Fitting a nanobody to a glyoxalase family protein

How does a binder cover a greasy patch of protein without stranding the polar groups scattered through it? Burying hydrocarbon is generally favorable, but an amide or a charge that loses its water needs a new partner. That was the problem posed by our target, a bacterial protein of the glyoxalase/bleomycin resistance/extradiol dioxygenase family, at a site that mixed both kinds of chemistry across strands, a loop and a helix. All structures and binding outcomes here were computed, and none was measured in the lab.

The target sequence was: MPDRQLFINLPVSSLDRSVKFFKELGFEFVSELTNETAACMSISGSAFAMLVSNSRFSDFTPKIICNARERCEAIIAVSADSKEEVDALYDKAMALGASKVRDPEDHAFMYGRSFNDLDGHVWEVFWMDLPD

The starting nanobody was: QVQLQESGGGLVQPGGSLRLSCAASGTSLNIYGMGWYRQAPGKERELVASIGFYDITKYAESVEGRFTISRDNVKNTLYLQMNSLKPEDTAMYYCRDIFRKSWGQGTQVTVSS

This is the structural model for those sequences.
Amino acid sequence: MPDRQLFINLPVSSLDRSVKFFKELGFEFVSELTNETAACMSISGSAFAMLVSNSRFSDFTPKIICNARERCEAIIAVSADSKEEVDALYDKAMALGASKVRDPEDHAFMYGRSFNDLDGHVWEVFWMDLPD
Amino acid sequence: QVQLQESGGGLVQPGGSLRLSCAASGTSLNIYGMGWYRQAPGKERELVASIGFYDITKYAESVEGRFTISRDNVKNTLYLQMNSLKPEDTAMYYCRDIFRKSWGQGTQVTVSS
Repeated sequence: MPDRQLFINLPVSSLDRSVKFFKELGFEFVSELTNETAACMSISGSAFAMLVSNSRFSDFTPKIICNARERCEAIIAVSADSKEEVDALYDKAMALGASKVRDPEDHAFMYGRSFNDLDGHVWEVFWMDLPD
Repeated sequence: QVQLQESGGGLVQPGGSLRLSCAASGTSLNIYGMGWYRQAPGKERELVASIGFYDITKYAESVEGRFTISRDNVKNTLYLQMNSLKPEDTAMYYCRDIFRKSWGQGTQVTVSS
């Protein structure tokens, strides 16, 4: 199977605000690919989110940009190393202005929590106890 | 494995222009992250310009307005147009695939009166 890189492009209403939110939440950014209209956020070694200002994002699609505060097209799930990290990330997101999506999912093999970021994009942070 | 080969360097007078090329082989240019870097003697390698998806670009402050990064995906080639060259632009210039962390061998640019 090819070793692919994943880039998810997300429209944001305020790039500076979103960059601050995700930096304070603990995500790193690729400074070489960050300017006034777009920022490259590292999720893992091969997965990235491009945060792109709404005006710049509209240059690349004829479609109307989705208002993520009203409509949900996708949920972005990122893993954590423990249940404690899930809670720490979620609590920090809430302190930074995120909002609740639903109650935590707490199962014997999996623990997850979901929040809306400042633009309404849905993120899930989860831990999964999988045998290697 | 991507292989990157720079060309177009040389000796030029202050105020002159050069166009650097970086030909990629083995795979296509990475549309999300290609860059030009430079290293002057005794200095660390520094980013000069980068280009990503949607042609989103970034320039070092020292070259903004003078240098232009571009690419031709049909020719699988990255370019750096360098105008109004100054002696401080003298360096070995390198092409990089930012996400694959691959480097070219470099091409020398020398700006001297």

Numbering is sequential along each chain, with no antibody scheme, and residues belong to the nanobody unless I assign them to the target. In the starting model, CDR1 and CDR3 met the target's strands, while CDR2 reached from its loop to its helix. Framework residues Tyr37 and Leu47 held target Glu32. Each trial began from the best design so far, which I will call the template.

The first trial combined Asn30 to Trp, Asp55 to Glu, Lys58 to Ser and Phe99 to His. Asn30 in CDR1 had hydrogen-bonded to target Gln5. In CDR2, Asp55 had grazed target Arg56, and Lys58 had held target Ser31 and Glu32. Phe99 in CDR3 had nestled among target Gln5, Phe7, Leu33, Cys40 and Phe48. The predicted outcome for engagement of the target was a loss. No reliable pose emerged, so I can only suggest that histidine was too polar for that oily cluster.

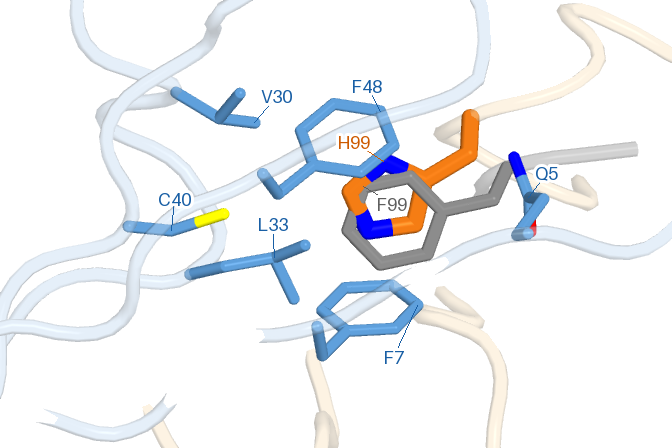
Phe99 to His is shown near target Phe7, Leu33 and Phe48, with the old side chain gray, the new one orange and the target's residues blue. Here and below, any dashes link polar atoms that lie close in one sampled model; the discussion ignores those that don't recur across predictions.

Next came Gly52 to Trp in CDR2, where the glycine had brushed target Leu33, and Phe99 to Trp in that same cluster. Predicted binding was worse than that of the template. The complex could not be modelled with confidence, though two bulky indoles may have crowded target Leu33.

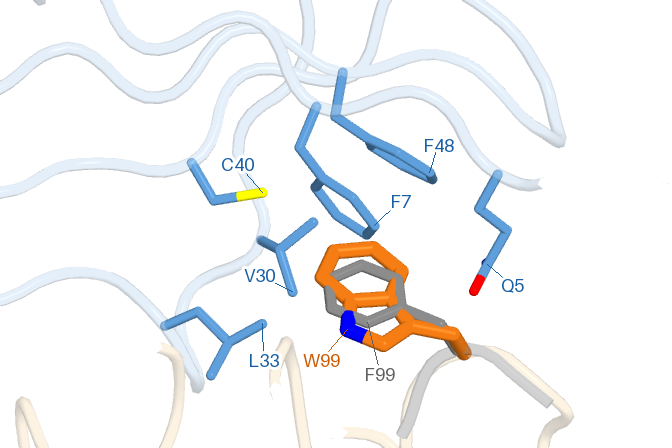
Phe99 to Trp is shown with target Phe7, Leu33, Cys40 and Phe48.

The third trial changed Tyr54 to Phe and Thr57 to Val, both in CDR2. Tyr54 had leaned on target Phe60, and the two residues had made backbone hydrogen bonds to target Arg56 and Asn35, respectively. The pair improved predicted affinity and entered the template. Phe54 kept the old contacts and added target Asn9, Met50 and Val52, while Val57 only skimmed target Asn35. Asp55 also gained a salt bridge to target Arg56. Losing the hydroxyl probably let the ring settle against the strands, although neither substitution was tested alone.

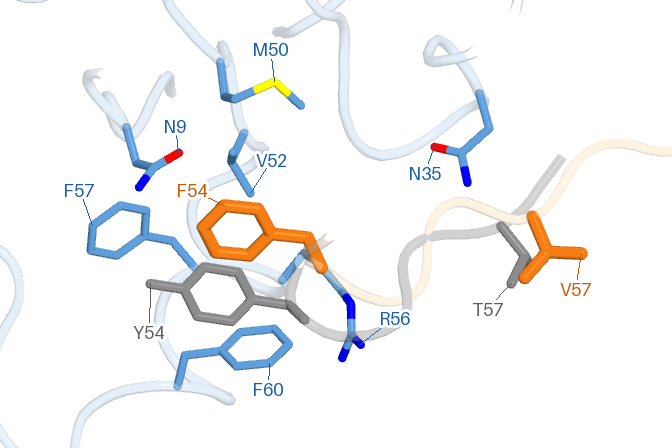
Tyr54 to Phe and Thr57 to Val are shown with target Asn9, Asn35, Met50, Val52 and Phe60.

The fourth trial paired Asn30 to His, beside target Gln5, with Ile56 to Met in CDR2, where the isoleucine had rested on target Leu33, Asn35 and Ala38. This form was predicted to perform about on a par with the template, which stayed in place. His30 kept the hydrogen bond and reached target Phe7, but Met56 made only glancing contacts. A small gain and a small loss may have cancelled.

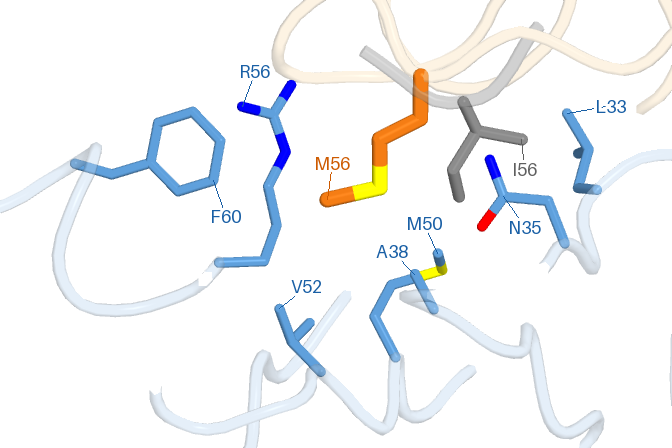
Ile56 to Met is shown with target Leu33, Asn35 and Ala38.

Then came Gly33 to Met in CDR1 and Val57 to Thr, at residues that had lightly touched target Leu33 and Asn35, respectively. Computed affinity decreased sharply relative to the template. There was no trustworthy pose to inspect, but a long side chain may not have fitted where glycine had sat.

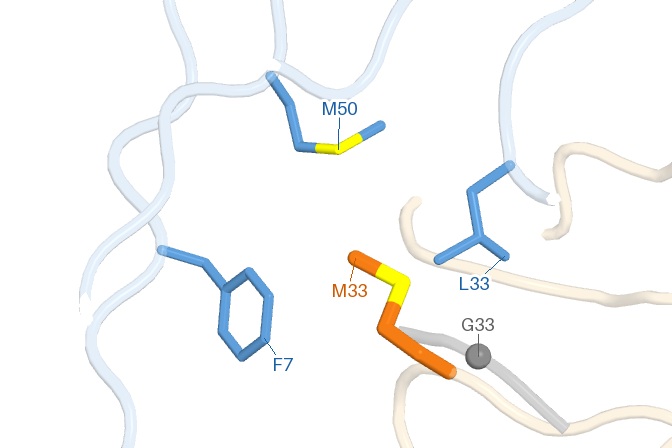
Gly33 to Met is shown with target Phe7, Leu33 and Met50.

The sixth trial moved a hydroxyl between rings, through Tyr32 to Phe and Phe54 to Tyr. Tyr32 in CDR1 had lain against target Phe7 and Met50 and hydrogen-bonded to target Asn9, while Phe54 had bridged the target's strands and helix. The modelled result was a loss of binding. Phe32 retained only target Phe7, and Tyr54 gave up target Asn9, Met50 and Val52. The hydroxyl seemed useful at position 32, where it had a partner, and costly at 54.

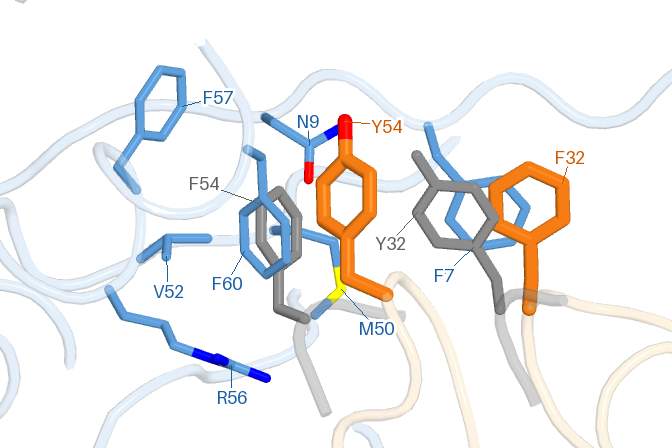
Tyr32 to Phe and Phe54 to Tyr are shown with target Phe7, Asn9, Met50 and Phe60.

The seventh trial repeated Tyr32 to Phe and Phe54 to Tyr, adding Asn30 to Ser and Gly33 to Ala at the contacts with target Gln5 and Leu33. Binding was again predicted to be worse than the template's. Ala33 settled against target Leu33, but neither Ser30 nor Phe32 held a steady contact. An added methyl apparently could not make up for CDR1's lost hydrogen bonds.

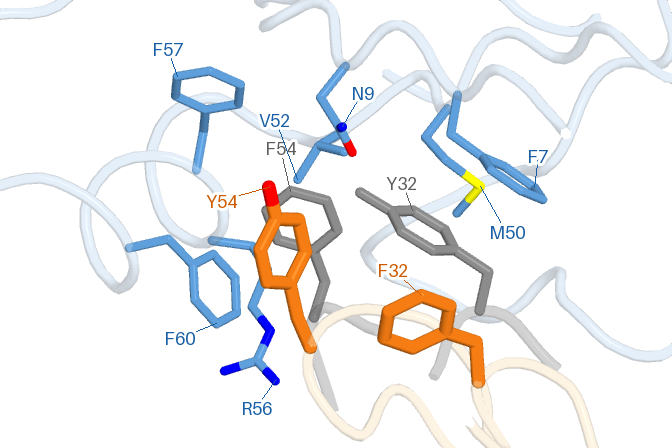
Tyr32 to Phe and Phe54 to Tyr are shown in this variant with target Phe7, Asn9, Val52 and Phe60.

The eighth trial combined Asn30 to His, Phe53 to Arg, Ile56 to Met and Phe99 to Ile. Asn30 had bonded to target Gln5, Ile56 had covered target Leu33, Asn35 and Ala38, and Phe99 had occupied the oily cluster. Phe53 in CDR2 had lacked a steady partner. Together these greatly improved predicted affinity, and all four were carried forward.

His30 added target Phe7, Met56 kept the isoleucine's partners, and Lys58 gained a hydrogen bond to the backbone of target Thr34. Ile99 touched target Phe7, Leu33 and Phe48, while Arg53 made no lasting contact. Since His30 and Met56 had been neutral as a pair, the gain probably involved Arg53, Ile99 or both. A compact, branched side chain may have seated CDR3 better.

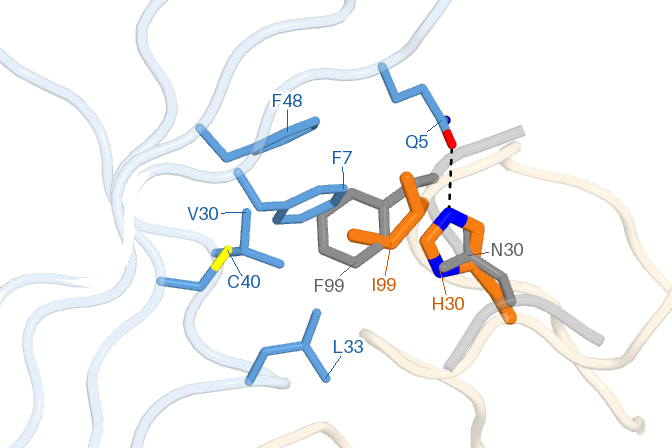
Phe99 to Ile and Asn30 to His are shown with target Gln5, Phe7, Leu33 and Phe48.

The ninth trial changed His30 to Leu and Phe54 to Leu. The histidine had engaged target Gln5 and Phe7, and the phenylalanine target Asn9, Val52, Arg56 and Phe60. This form was predicted to perform far worse than the template. Leu30 lost both partners, Leu54 no longer reached target Asn9, and Tyr32 lost its hydrogen bond there. Leucine likely replaced neither the polarity of one ring nor the broad face of the other.

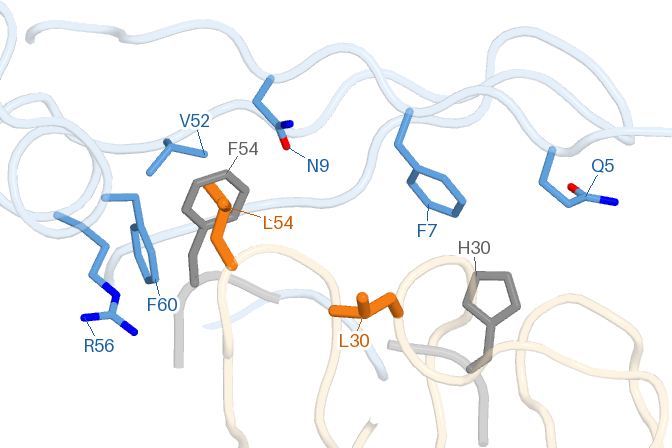
His30 to Leu and Phe54 to Leu are shown with target Gln5, Phe7, Asn9 and Phe60.

The tenth trial replaced the same phenyl ring through Phe54 to Met, alongside Val57 to Thr, where the backbone had been bonded to target Asn35. Expected affinity fell steeply from that of the template. Thr57 preserved the bond, but Met54 packed only against target Phe60 while keeping its backbone bond to target Arg56. That pointed toward the missing ring, without clearing the threonine.

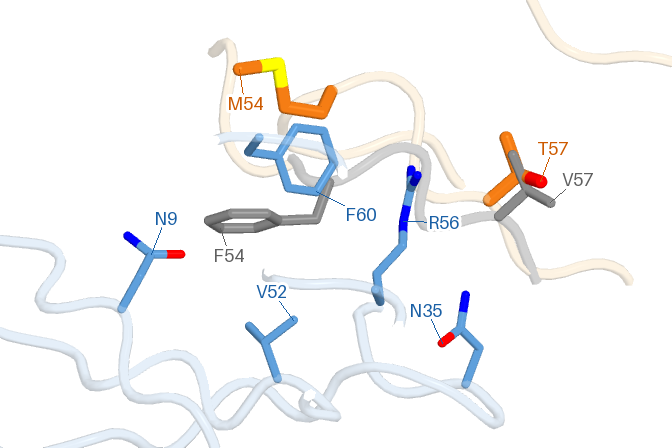
Phe54 to Met and Val57 to Thr are shown with target Asn9, Asn35, Val52 and Phe60.

Next came Ser28 to Pro and Ile31 to Asp, at CDR1 residues that had made no steady contact with the target. The predicted outcome was an improvement in binding, and both joined the template. Neither new residue engaged the target, although Phe54 shifted its packing from target Arg56 to target Phe57, and Asp55 met target Phe60. The contacts offered no clear explanation. Proline may have stiffened the loop, or aspartate may have suited an exposed position.

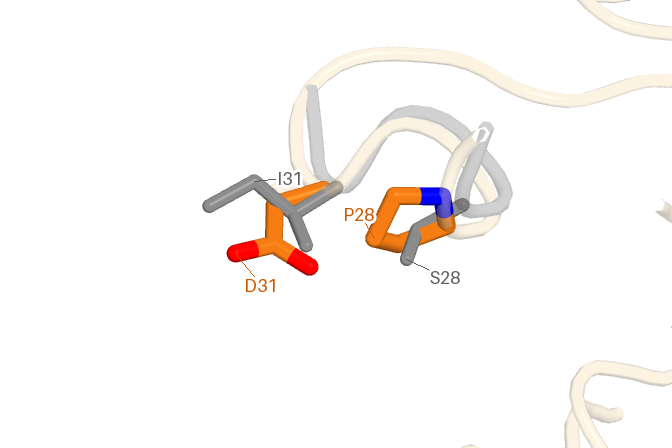
Ser28 to Pro and Ile31 to Asp are shown, with no target residue near enough to draw.

The twelfth trial combined Gly33 to Ala, at the edge of target Leu33, with Phe54 to Leu, where the ring had spanned target Asn9, Val52, Phe57 and Phe60. Modelled binding was far worse than the template's. Ala33 pressed on target Leu33, but Leu54 packed only against target Phe60, and Tyr32 let go of target Asn9 and Met50. The ring at 54 may therefore have helped to position Tyr32.

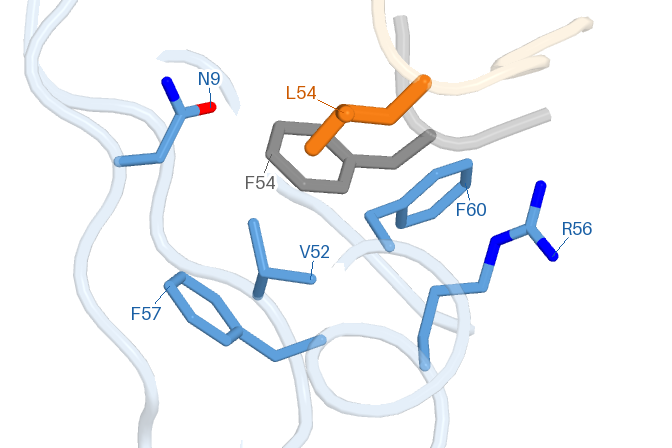
Phe54 to Leu is shown with target Asn9, Val52, Phe57 and Phe60.

The thirteenth trial changed Tyr32 to Ile and Gly33 to Thr. The tyrosine had held target Phe7, Asn9 and Met50, and the glycine had grazed target Leu33. The pair greatly weakened predicted affinity. No dependable pose was found, but adjacent branched residues may have distorted CDR1, and isoleucine could not supply the tyrosine's hydrogen bond.

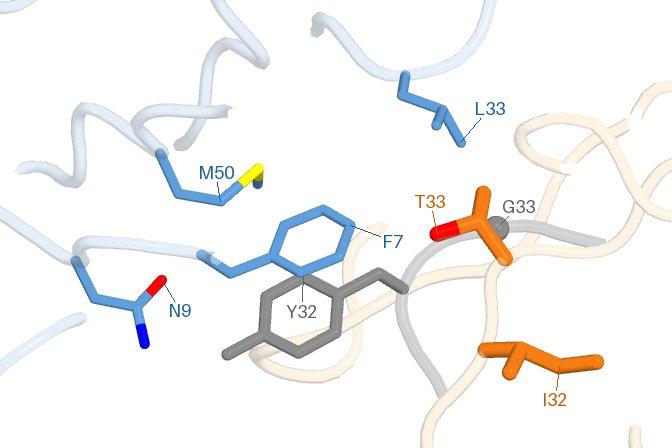
Tyr32 to Ile and Gly33 to Thr are laid onto the template's pose, with target Phe7, Asn9, Leu33 and Met50.

The fourteenth trial altered the same strand contact through Tyr32 to Gln, together with Asp55 to Met, where the aspartate had rested on target Phe60. In the prediction, this form performed far worse than the template. Gln32 kept only target Phe7, and Met55 turned toward target Leu33 and Asn35. Glutamine can form hydrogen bonds, but it probably lacked the reach and rigidity to find target Asn9.

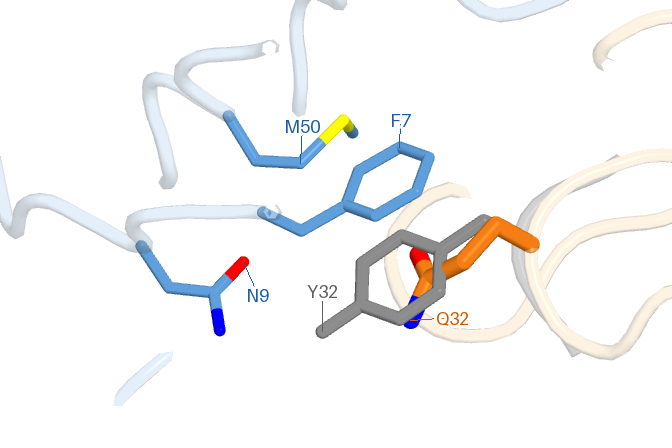
Tyr32 to Gln is shown with target Phe7, Asn9 and Met50.

Then came Tyr32 to Met and Ile99 to Leu. Both old residues had touched target Phe7, the tyrosine also reaching target Asn9 and Met50, and the isoleucine target Leu33 and Phe48. Computed affinity dropped far below the template's. Leu99 kept its predecessor's partners and added target Val30, whereas Met32 held only target Phe7 and His30 lost its contacts. The damage thus seemed to lie mainly in CDR1.

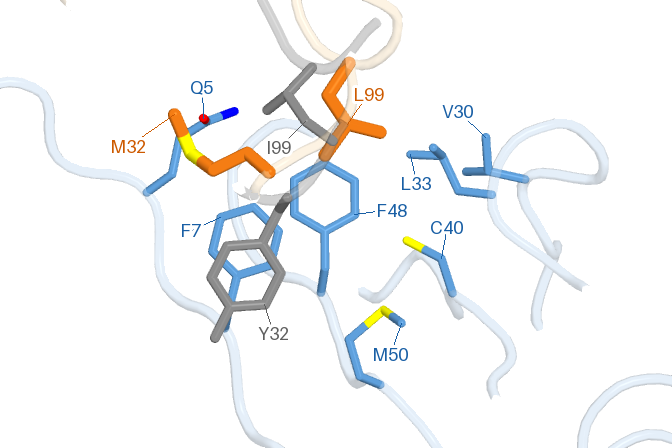
Tyr32 to Met and Ile99 to Leu are shown with target Phe7, Val30, Leu33, Phe48 and Met50.

The sixteenth trial paired Asp31 to Leu with Phe54 to Leu. Asp31 had lacked a steady partner, while Phe54 had bridged the target's strands and helix. The predicted outcome for binding was a large loss. Leu31 found no partner either, and Leu54 retained only target Phe60, losing even its backbone bond to target Arg56. Again, leucine appeared too small to fill the ring's place.

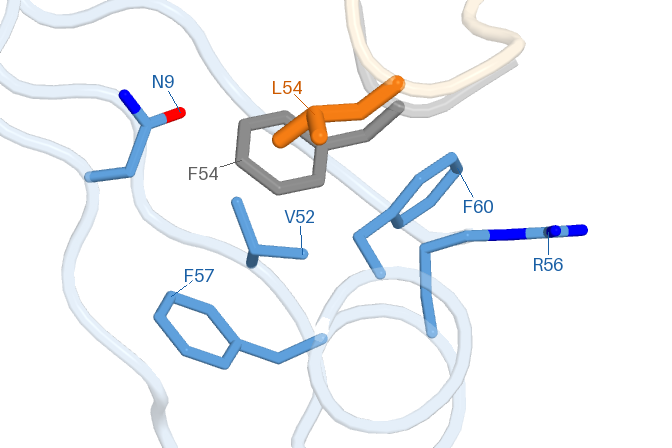
Phe54 to Leu is shown with target Asn9, Val52, Arg56 and Phe60.

The seventeenth trial combined His30 to Asn, Tyr32 to Leu, Arg53 to Ser and Asp55 to Val. The first two residues had together covered target Gln5, Phe7, Asn9 and Met50, and the others had touched target Phe60, Arg53 only faintly. Expected binding was far worse than that of the template. Val55 still met target Phe60 and Ser53 skimmed the strands, but Asn30 scarcely reached target Gln5 and Leu32 kept only target Phe7. A loosened CDR1 was a plausible cause.

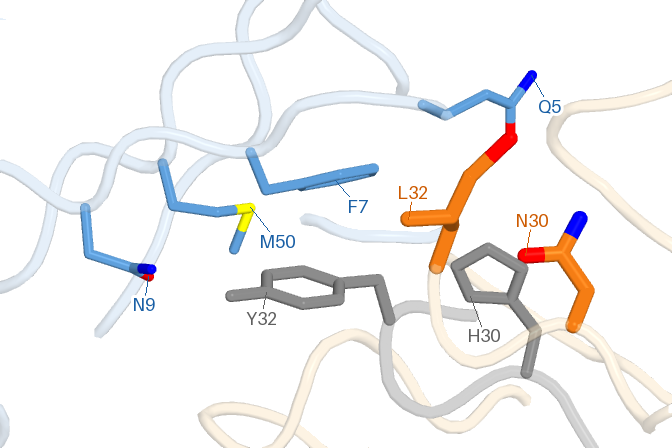
Tyr32 to Leu and His30 to Asn are shown with target Gln5, Phe7, Asn9 and Met50.

The eighteenth trial made Tyr32 to Gln at the same strand contact, with Ile51 to Phe in CDR2, where the isoleucine had brushed target Leu33. These substitutions weakened predicted affinity. Phe51 touched that leucine just as lightly, and Gln32 again lost target Asn9 and Met50, the likelier reason for the decline.

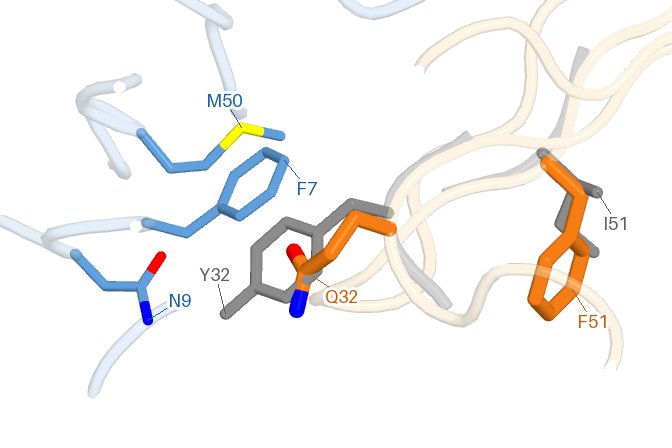
Tyr32 to Gln and Ile51 to Phe are shown with target Phe7, Asn9 and Met50.

The best design was therefore the template from the eleventh trial, predicted to bind far better than the starting nanobody, with a confidently modelled interface. It carried Ser28 to Pro, Asn30 to His, Ile31 to Asp, Phe53 to Arg, Tyr54 to Phe, Ile56 to Met, Thr57 to Val and Phe99 to Ile.

Its sequence was: QVQLQESGGGLVQPGGSLRLSCAASGTPLHDYGMGWYRQAPGKERELVASIGRFDMVKYAESVEGRFTISRDNVKNTLYLQMNSLKPEDTAMYYCRDIIRKSWGQGTQVTVSS

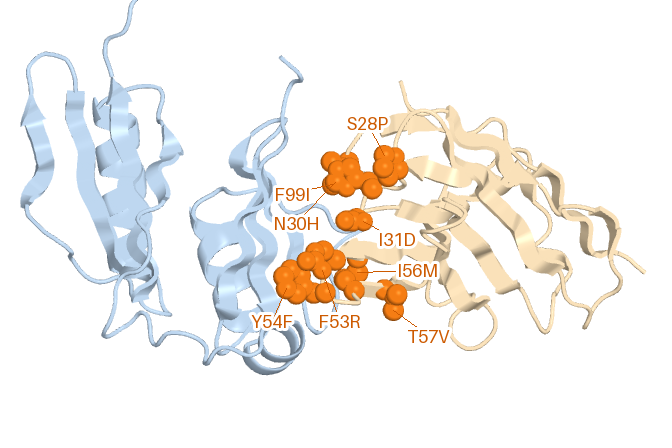
The whole final complex is shown with the target pale blue, the nanobody pale orange and the side chains that differ from the start as orange spheres.

So what did this target want? Substitutions always came in groups, which makes each preference an inference. Above all, the predictions favored two aromatic rings: tyrosine at 32, covering target Phe7 and Met50 while hydrogen-bonding to target Asn9, and phenylalanine at 54, lying between the target's strands and helix. Around them, the favored design placed histidine at 30 against target Gln5 and Phe7, and nonpolar side chains at 56, 98 and 99 around target Leu33. Tyr37, Leu47, Ser50 and Lys58 held the target's loop at Glu32, and the backbone at 57 held it at target Asn35.

The predictions disfavored every variant that replaced Tyr32 or Phe54, enlarged Gly33 or Gly52, or put histidine or tryptophan at 99. What they favored was close nonpolar packing, with polar groups placed where the target offered them a partner.